Designing a minibinder against a Deinococcus PemK/MazF toxin

The target is a PemK/MazF family toxin from Deinococcus, the toxic partner in a type II toxin-antitoxin system. The sequence used here may represent just one domain of it.

Target sequence: MTSLIGAVLKVDLPEARPRGIEQARPRPAIVVGVPDLIAPQKYPGLIVVPLTSKVEKYGDFDRRLYPILPQDVGGLTTVSIALCPQVRFIGASRVQAYLGHLPADDIEIIRAALRQMLAL

Starting binder, a helical miniprotein of 83 residues: MSNLEYLTLKVRLLKIVNRKRRRAEERGEKDVARLFDELEELLRSFEEEETEEFYEKIRRKFGGESESVREFIREFEEILEEL

Co-folded model of the target and the binder:
Amino acid sequence: MTSLIGAVLKVDLPEARPRGIEQARPRPAIVVGVPDLIAPQKYPGLIVVPLTSKVEKYGDFDRRLYPILPQDVGGLTTVSIALCPQVRFIGASRVQAYLGHLPADDIEIIRAALRQMLAL
Amino acid sequence: MSNLEYLTLKVRLLKIVNRKRRRAEERGEKDVARLFDELEELLRSFEEEETEEFYEKIRRKFGGESESVREFIREFEEILEEL
Repeated sequence: MTSLIGAVLKVDLPEARPRGIEQARPRPAIVVGVPDLIAPQKYPGLIVVPLTSKVEKYGDFDRRLYPILPQDVGGLTTVSIALCPQVRFIGASRVQAYLGHLPADDIEIIRAALRQMLAL
Repeated sequence: MSNLEYLTLKVRLLKIVNRKRRRAEERGEKDVARLFDELEELLRSFEEEETEEFYEKIRRKFGGESESVREFIREFEEILEEL
């Protein structure tokens, strides 16, 4: 069985801006949680951490919460930063494509960030 | 079908589409790659309660296409039998 955790997906994330009339480019995100693994949910969805390739914008951010993923990892074509503080739920209808799957070491880096920031 | 089965199905099918589209692109089979682009678009929109209807729609619409697409349809059926 292919694990959902660690999948890198292209997802349609609503952005905060006056754009109800335009949809920005979908962005990569990492699946970090699947509530249905614990208990059936009313709606199918995933917990994801979005990625950005705008490394300069986040260059001075703490790498414990903004880990860097090398290019060619998880189907990524550019160096990316995981925006762990922006972890969020998405409904299944927002999943647009499969890009790849993270190696276990990279998944664990992201899990460590989430664990610390959620005090778990 | 449970939410977990539906999510797993959707992600597994998108993974297969990605692999077969890349294969078609490497072989210069633009028409086949375009069929997988279309399949990806359709996979974005189907809902859990429509899964069997969606499978029949795909089989009917794409069943006469290339071998790569017929393989996709067979893999789809196999996943449904597992779930």

The site on the target combines greasy side chains with exposed polar groups. Asp36 and Leu37 lie in one helical segment, and Ala92 and Ser93 in another. Strands supply Leu9, Gly45, Leu46 and the run from Gln96 to Leu99, while loops add Met1, Leu4, Val34, Gln41 through Pro44, and Val95. The binder lays its first helix across this surface, with its second helix reaching Gln96 and Ala97.

Nothing here has been made or measured, so every structure and binding effect is a prediction. Each round applies one or more swaps to the working design, the best binder so far, and is judged against it. All swaps are in the binder.

Problem: What does p.Arg44Ala, in the second helix, do to the starting binder?

Solution: Predicted binding is improved. The binder's Arg44 lies against target Gln96 and hydrogen bonds to its backbone. Alanine gives up that bond but still touches Gln96, and the binder's Lys10 gains both side-chain contact and a backbone hydrogen bond with target Val95. Removing a long, flexible neighbor plausibly lets the lysine settle in. The Ala44 variant becomes the working design.

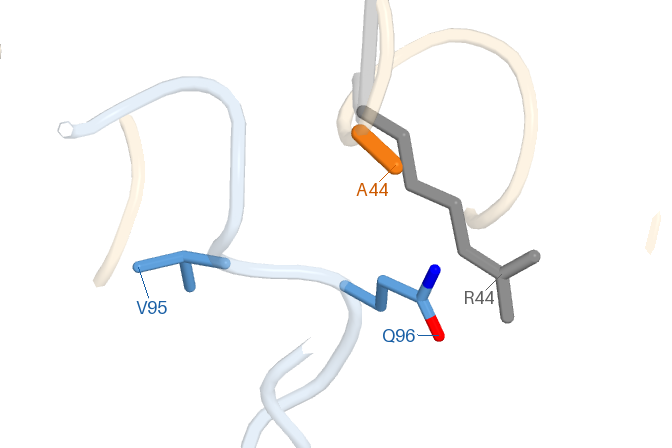
The p.Arg44Ala swap beside target Val95 and Gln96, with the old side chain in gray, the new one in orange and target residues in blue. Dashes in these pictures mark polar contacts in a single prediction; the text goes by what most predictions agree on, which may be fewer bonds.

Problem: How does the first helix take p.Asn3Gln, p.Leu7Ile and p.Lys10Ile together?

Solution: The variant is far less likely to bind, by the model, which cannot place it reliably. In the working design, Asn3 hydrogen bonds to target Asp36 and the Gln41 backbone, Leu7 rests on target Pro44, Leu46 and Ala92, and Lys10 bonds to the target backbone at Ala92 and Val95. Isoleucine cannot replace lysine's amino group, and even the milder swaps alter reach or branching. Their separate costs are unknown, and none is kept.

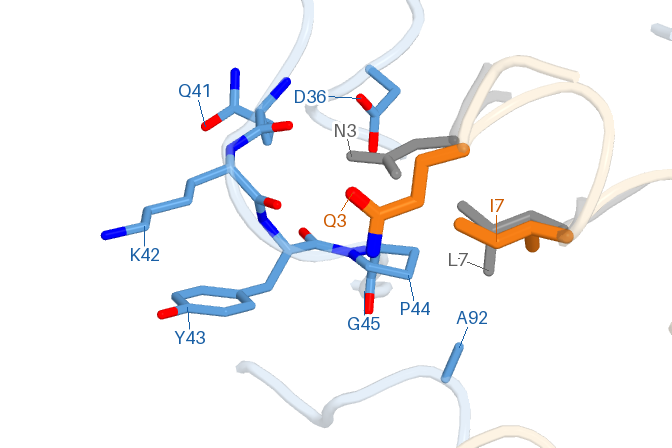
The p.Leu7Ile and p.Asn3Gln swaps, overlaid on the earlier design's pose, near target Asp36, Gln41, Pro44 and Ala92.

Problem: What happens with a larger hydrophobic residue in the second helix, p.Ala44Leu?

Solution: Predicted affinity is lower. Leucine touches target Gln96 just as alanine does, but the binder's Lys10 loses its hydrogen bond to target Val95, and its Glu40 leaves target Ala97. The extra bulk seems to disturb neighboring contacts without finding a new partner. Alanine stays.

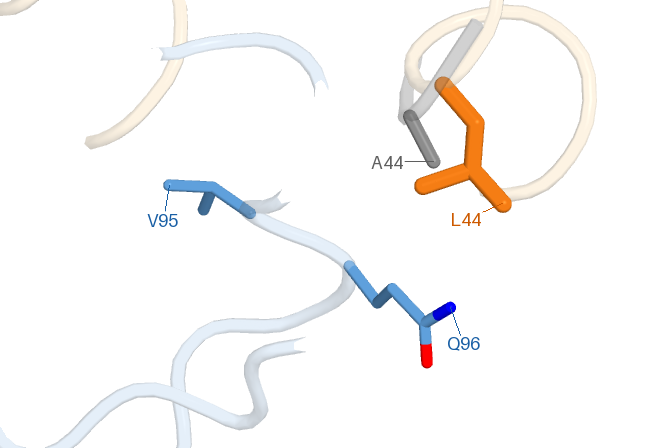
The p.Ala44Leu swap next to target Val95 and Gln96.

Problem: And what about a short acidic residue there, p.Ala44Asp?

Solution: This swap is computed to be unfavorable. Aspartate still touches target Gln96 and nothing else shifts, so the contacts do not explain the loss. Possible costs are aspartate's weak preference for helices and a charge partly shielded from water. The working design keeps Ala44.

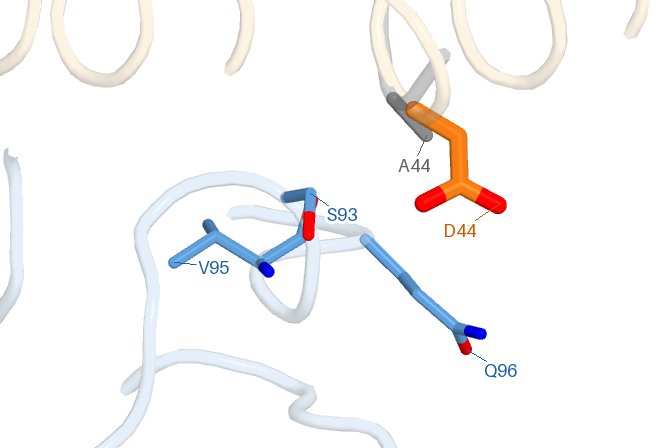
The p.Ala44Asp swap with target Ser93, Val95 and Gln96.

Problem: What follows from p.Asn3Tyr, p.Lys10Val and p.Lys15Phe, all along the first helix?

Solution: Predicted binding is sharply reduced, and no trustworthy complex emerges. Tyrosine puts a large ring where the binder's Asn3 fits against target Asp36 and Pro44. Valine removes Lys10's means of bonding to the target backbone, and phenylalanine replaces the lysine beside target Tyr98. Lost polar anchors are a reasonable suspect, though no single swap can be blamed. All three are dropped.

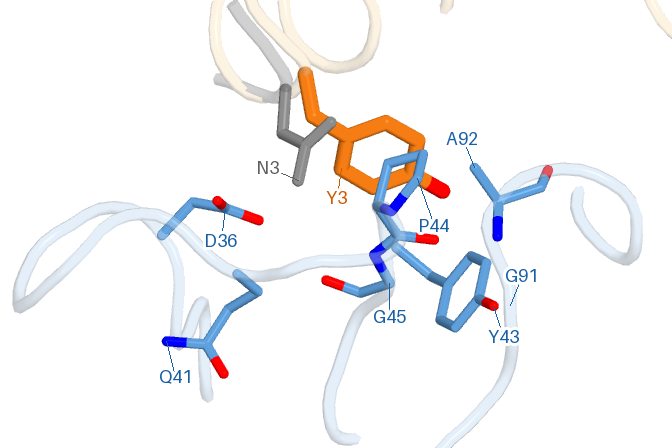
The p.Asn3Tyr swap, superimposed on the earlier design's pose, among target Asp36, Gln41, Tyr43 and Pro44.

Problem: How does the binder fare with p.Tyr6Ile, p.Lys10Phe and p.Ala44Tyr?

Solution: Its predicted affinity is much lower. Ile6 gives up the tyrosine's contacts with target Pro44 and Ala92. Phe10 still touches target Val95 but cannot hydrogen bond, and Tyr44 stays against target Gln96. Elsewhere, the binder's Leu7 reaches target Gly45 and its Glu47 bonds to the target Ser93 backbone, while its Val11 and Glu40 lose target Leu9 and Ala97, respectively. The gains apparently do not cover the losses, and the set is discarded.

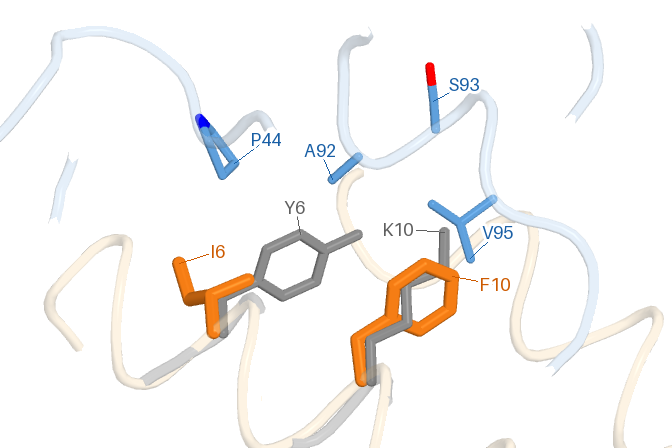
The p.Lys10Phe and p.Tyr6Ile swaps facing target Pro44, Ala92, Ser93 and Val95.

Problem: What if p.Lys10Phe comes with p.Arg12His and p.Glu40Ala instead?

Solution: The combination is computed to be unfavorable. Phe10 again touches target Val95 without lysine's backbone bonds, and Ala40 loses target Ala97, only grazing Gln96. Unlike the arginine it replaces, His12 engages the target, touching Met1 and hydrogen bonding to Thr2. The binder's Lys15 also reaches that threonine, and its Val11 trades target Leu9 for Tyr98, but its Leu7 and Leu14 let go of target Ala92 and Gln96, respectively. New contacts at the target's N-terminus seem a poor exchange for central ones, and the working design stands.

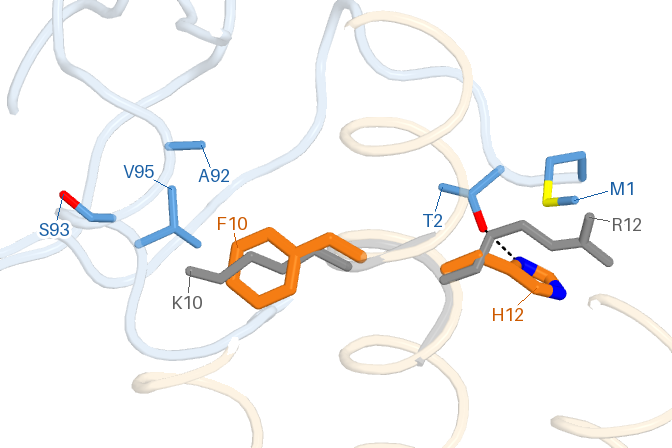
The p.Lys10Phe and p.Arg12His swaps with target Met1, Thr2, Ala92 and Val95.

Problem: What is the effect of p.Leu7Glu, p.Arg12Phe and p.Lys15Arg in the first helix?

Solution: By the model, the binder is much less likely to bind, and its placement becomes uncertain. Glutamate brings a charge to the nonpolar patch of target Pro44, Leu46 and Ala92 that Leu7 covers. That looks the likeliest cause, since the binder's Arg12 has no lasting partner to lose and arginine at position 15 preserves the charge beside target Tyr98. The swaps are not separated, however, and none is carried forward.

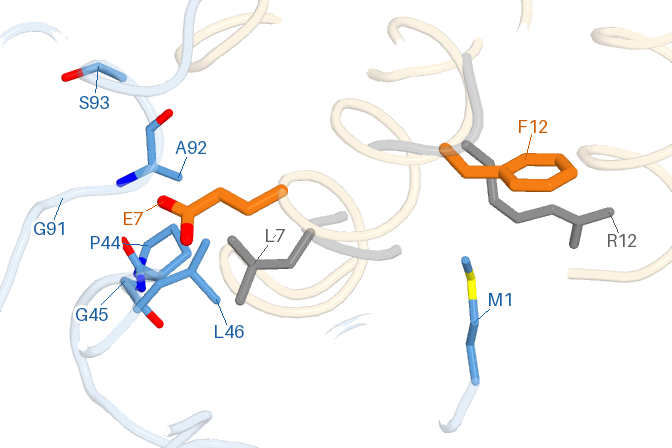
The p.Leu7Glu and p.Arg12Phe swaps, laid over the earlier design's pose, with target Met1, Pro44, Leu46 and Ala92.

Problem: How does an aromatic ring in the first helix, p.Leu7Phe, compare with leucine?

Solution: Predicted binding is greatly reduced. Phenylalanine keeps leucine's contacts with target Pro44, Leu46 and Ala92 and adds Gly45, while the binder's Tyr6 loses target Pro44. Those modest changes hardly account for so large a drop. The patch may need leucine's particular shape as well as its hydrophobicity. Leu7 remains.

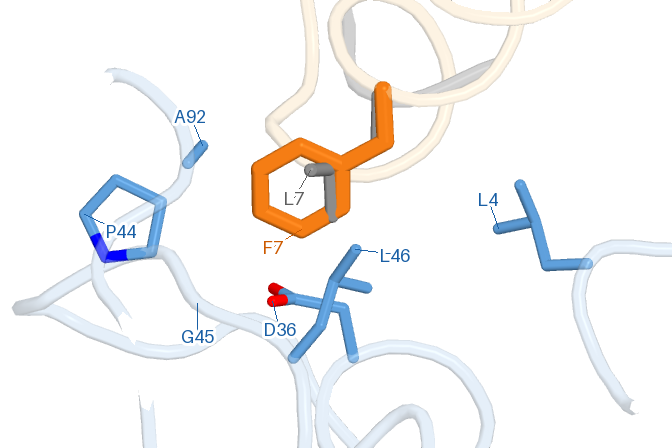
The p.Leu7Phe swap against target Pro44, Gly45, Leu46 and Ala92.

Problem: What does p.Asn3Val do near the start of the first helix?

Solution: It lowers predicted affinity. Valine still touches target Asp36 and Pro44 but cannot make asparagine's hydrogen bonds to Asp36 and the Gln41 backbone. The binder's Leu4 picks up target Asp36, yet its Tyr6 and Leu7 both lose target Ala92, and its Lys10 loses the bond to target Val95. This suggests that the amide helps position the helix, and Asn3 is retained.

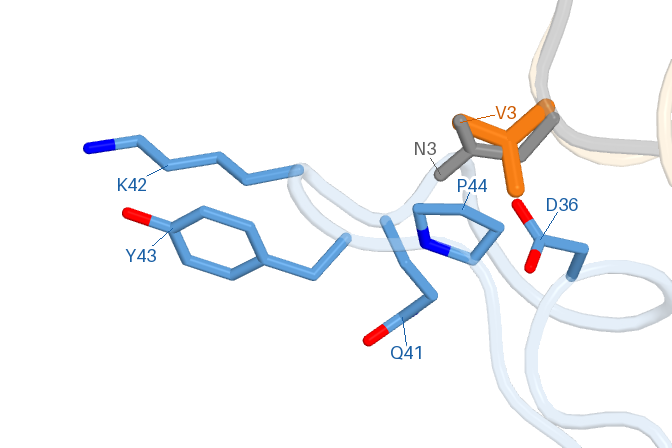
The p.Asn3Val swap near target Asp36, Gln41 and Pro44.

Problem: Farther along that helix, what comes of p.Asn18Arg?

Solution: The variant is less likely to bind, by the model. Asparagine only brushes target Tyr98 and Leu99, whereas arginine lies against both and hydrogen bonds to the Leu99 backbone. The binder's Val11 also gains target Tyr98, but its Lys10 loses the bond to target Val95. That bond may be worth more than the additions at the rim, although the contacts leave this unsettled. The swap is dropped.

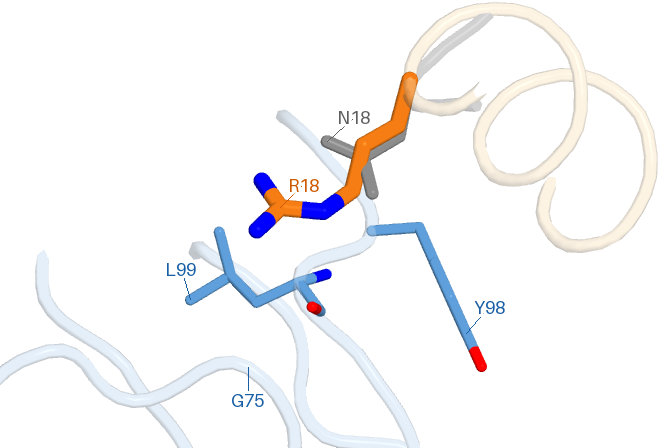
The p.Asn18Arg swap alongside target Tyr98 and Leu99.

Problem: How do p.Leu4His, p.Glu40Asp and p.Ala44Val perform as a set?

Solution: They are computed to be strongly unfavorable. His4 keeps leucine's contact with target Leu37, though with a more polar side chain. The shorter Asp40 no longer reaches target Ala97, while Val44 still touches target Gln96. The binder's Lys10 comes away from target Val95 entirely, and its Leu14 loses target Gln96. The hold on this stretch of the target appears to loosen, with no one swap clearly responsible. The working design is unchanged.

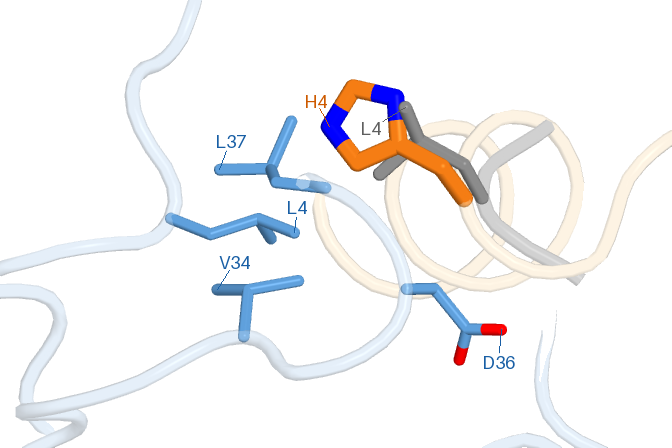
The p.Leu4His swap beside target Leu4, Val34, Asp36 and Leu37.

Problem: What happens when p.Asn3Glu places an acid early in the first helix?

Solution: Predicted affinity is far lower. Glutamate retains only target Pro44, giving up asparagine's hydrogen bonds to target Asp36 and Gln41, while the binder's Leu4 moves against Asp36. Valine loses the same bonds at a smaller cost, so repulsion between the glutamate and the target's aspartate probably adds to the damage. Asn3 stays.

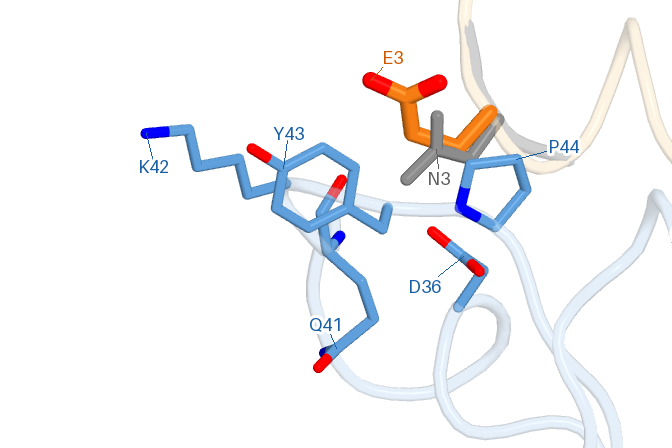
The p.Asn3Glu swap with target Asp36, Gln41, Lys42 and Pro44.

Problem: What results from p.Leu7Tyr and p.Leu14Arg in the first helix, plus p.Glu48Gln in a loop?

Solution: Predicted binding is heavily reduced, leaving no dependable binding arrangement. Tyrosine puts a ring at binder position 7, where phenylalanine alone is already costly. Arginine brings a charge to where Leu14 rests on target Gln96 and Ala97, whereas the original Glu48 merely skims target Pro44. Replacing the leucines is the more plausible cause, and the whole set is left behind.

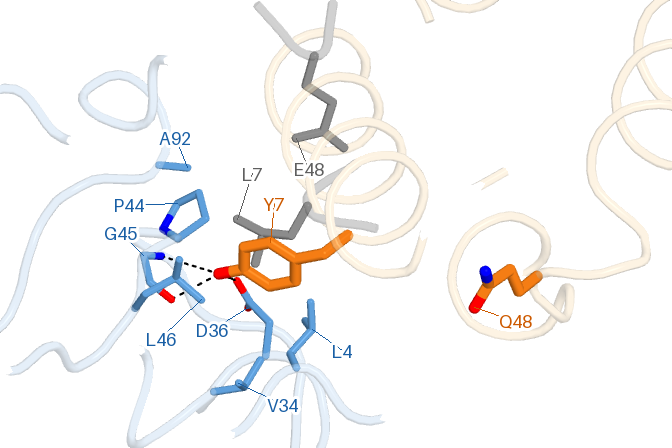
The p.Leu7Tyr and p.Glu48Gln swaps near target Pro44, Gly45, Leu46 and Ala92.

Problem: What do the charge reversals p.Lys15Glu, p.Glu47Lys and p.Glu75Lys do together?

Solution: Predicted affinity is higher. Glu15 lies against target Tyr98 as the lysine does. Binder positions 47, in a loop, and 75, in the fourth helix, have no persistent contact with the target before or after. The contacts therefore do not explain the gain. Longer-range electrostatics or a steadier binder fold could contribute, but no swap can be credited alone. All three enter the working design.

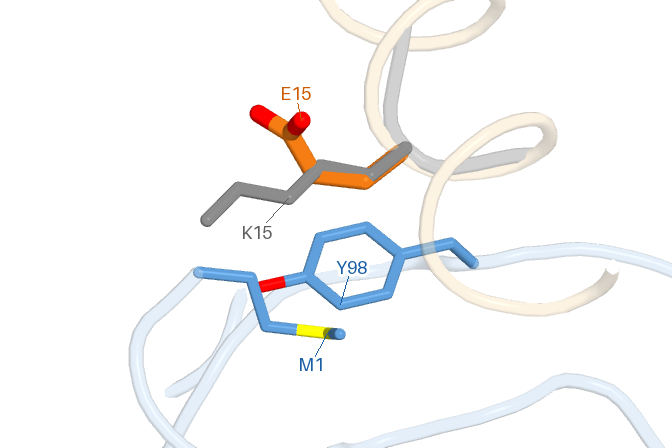
The p.Lys15Glu swap near target Met1 and Tyr98.

Problem: How does this working design respond to p.Asn3Ala?

Solution: Its predicted binding is reduced. Alanine keeps target Pro44 but loses asparagine's contact with Asp36 and its hydrogen bonds to Asp36 and Gln41. The binder's Leu4 again picks up target Asp36. Valine, glutamate and alanine all fall short here, which points to the amide's hydrogen bonding as the useful feature. Asn3 is kept.

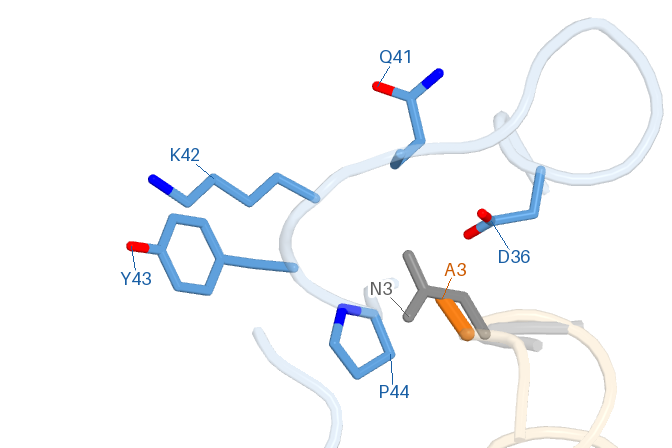
The p.Asn3Ala swap facing target Asp36, Gln41 and Pro44.

Problem: What is the result of p.Leu35Ala and p.Ser45Gly in the second helix, with p.Glu81Arg in the fourth?

Solution: Predicted binding is essentially unchanged. None of these binder positions holds a lasting contact with the target in either version, which fits the neutral result. With no clear gain, the swaps are not adopted.

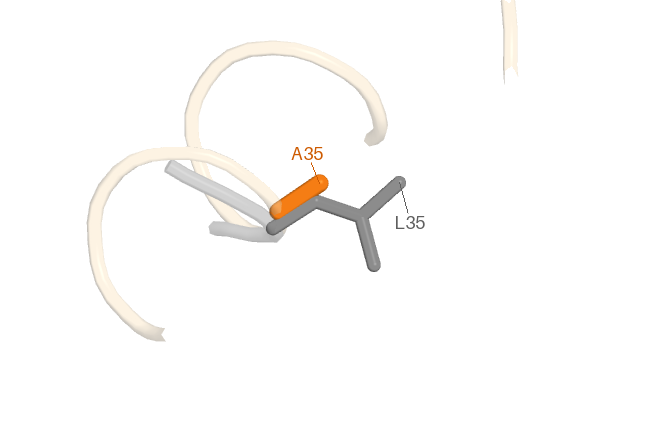
The p.Leu35Ala swap, with no target residue close enough to be drawn.

The best design overall comes from round 15 and carries p.Lys15Glu, p.Arg44Ala, p.Glu47Lys and p.Glu75Lys. Its predicted binding is improved over the start, and its interface is modelled with confidence.

Final sequence: MSNLEYLTLKVRLLEIVNRKRRRAEERGEKDVARLFDELEELLASFKEEETEEFYEKIRRKFGGESESVREFIRKFEEILEEL

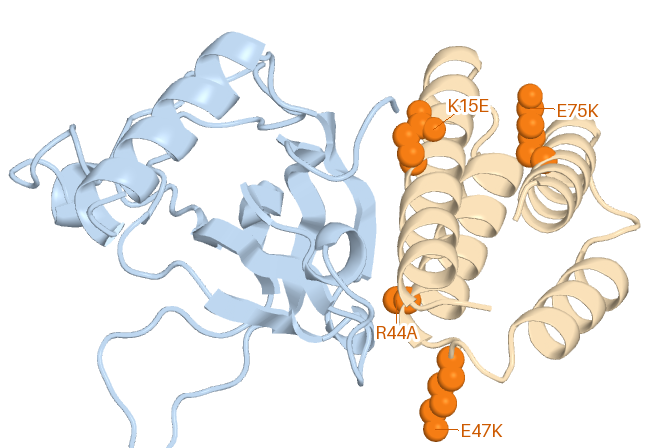
The final complex, with the target in pale blue, the binder in pale orange and the side chains that differ from the start as orange spheres.

For this target, the predictions favor a helix with polar anchors on either side of a closely fitted hydrophobic center. Binder position 3 prefers asparagine, whose amide bonds to target Asp36 and the Gln41 backbone. Position 7 prefers leucine on target Pro44, Leu46 and Ala92. Lysine at position 10 bonds to the target backbone at Ala92 and Val95, and every design replacing it fares worse, though always with other swaps present. Position 44 does best as a small alanine beside target Gln96.

The best design supports these with Leu4 on target Leu37, Tyr6 on target Pro44 and Ala92, and Val11 on target Met1, Leu4 and Leu9. Its Leu14 covers target Gln96 and Ala97, its Glu40 meets that same alanine, and its Glu15 sits by target Tyr98. Glu15 is favored as part of a set with Lys47 and Lys75.

The predictions argue against an acid at binder position 3, an aromatic ring at position 7, and bulk or charge at position 44. They also discourage adding contacts at the rim when doing so loosens Lys10's hold on the target backbone.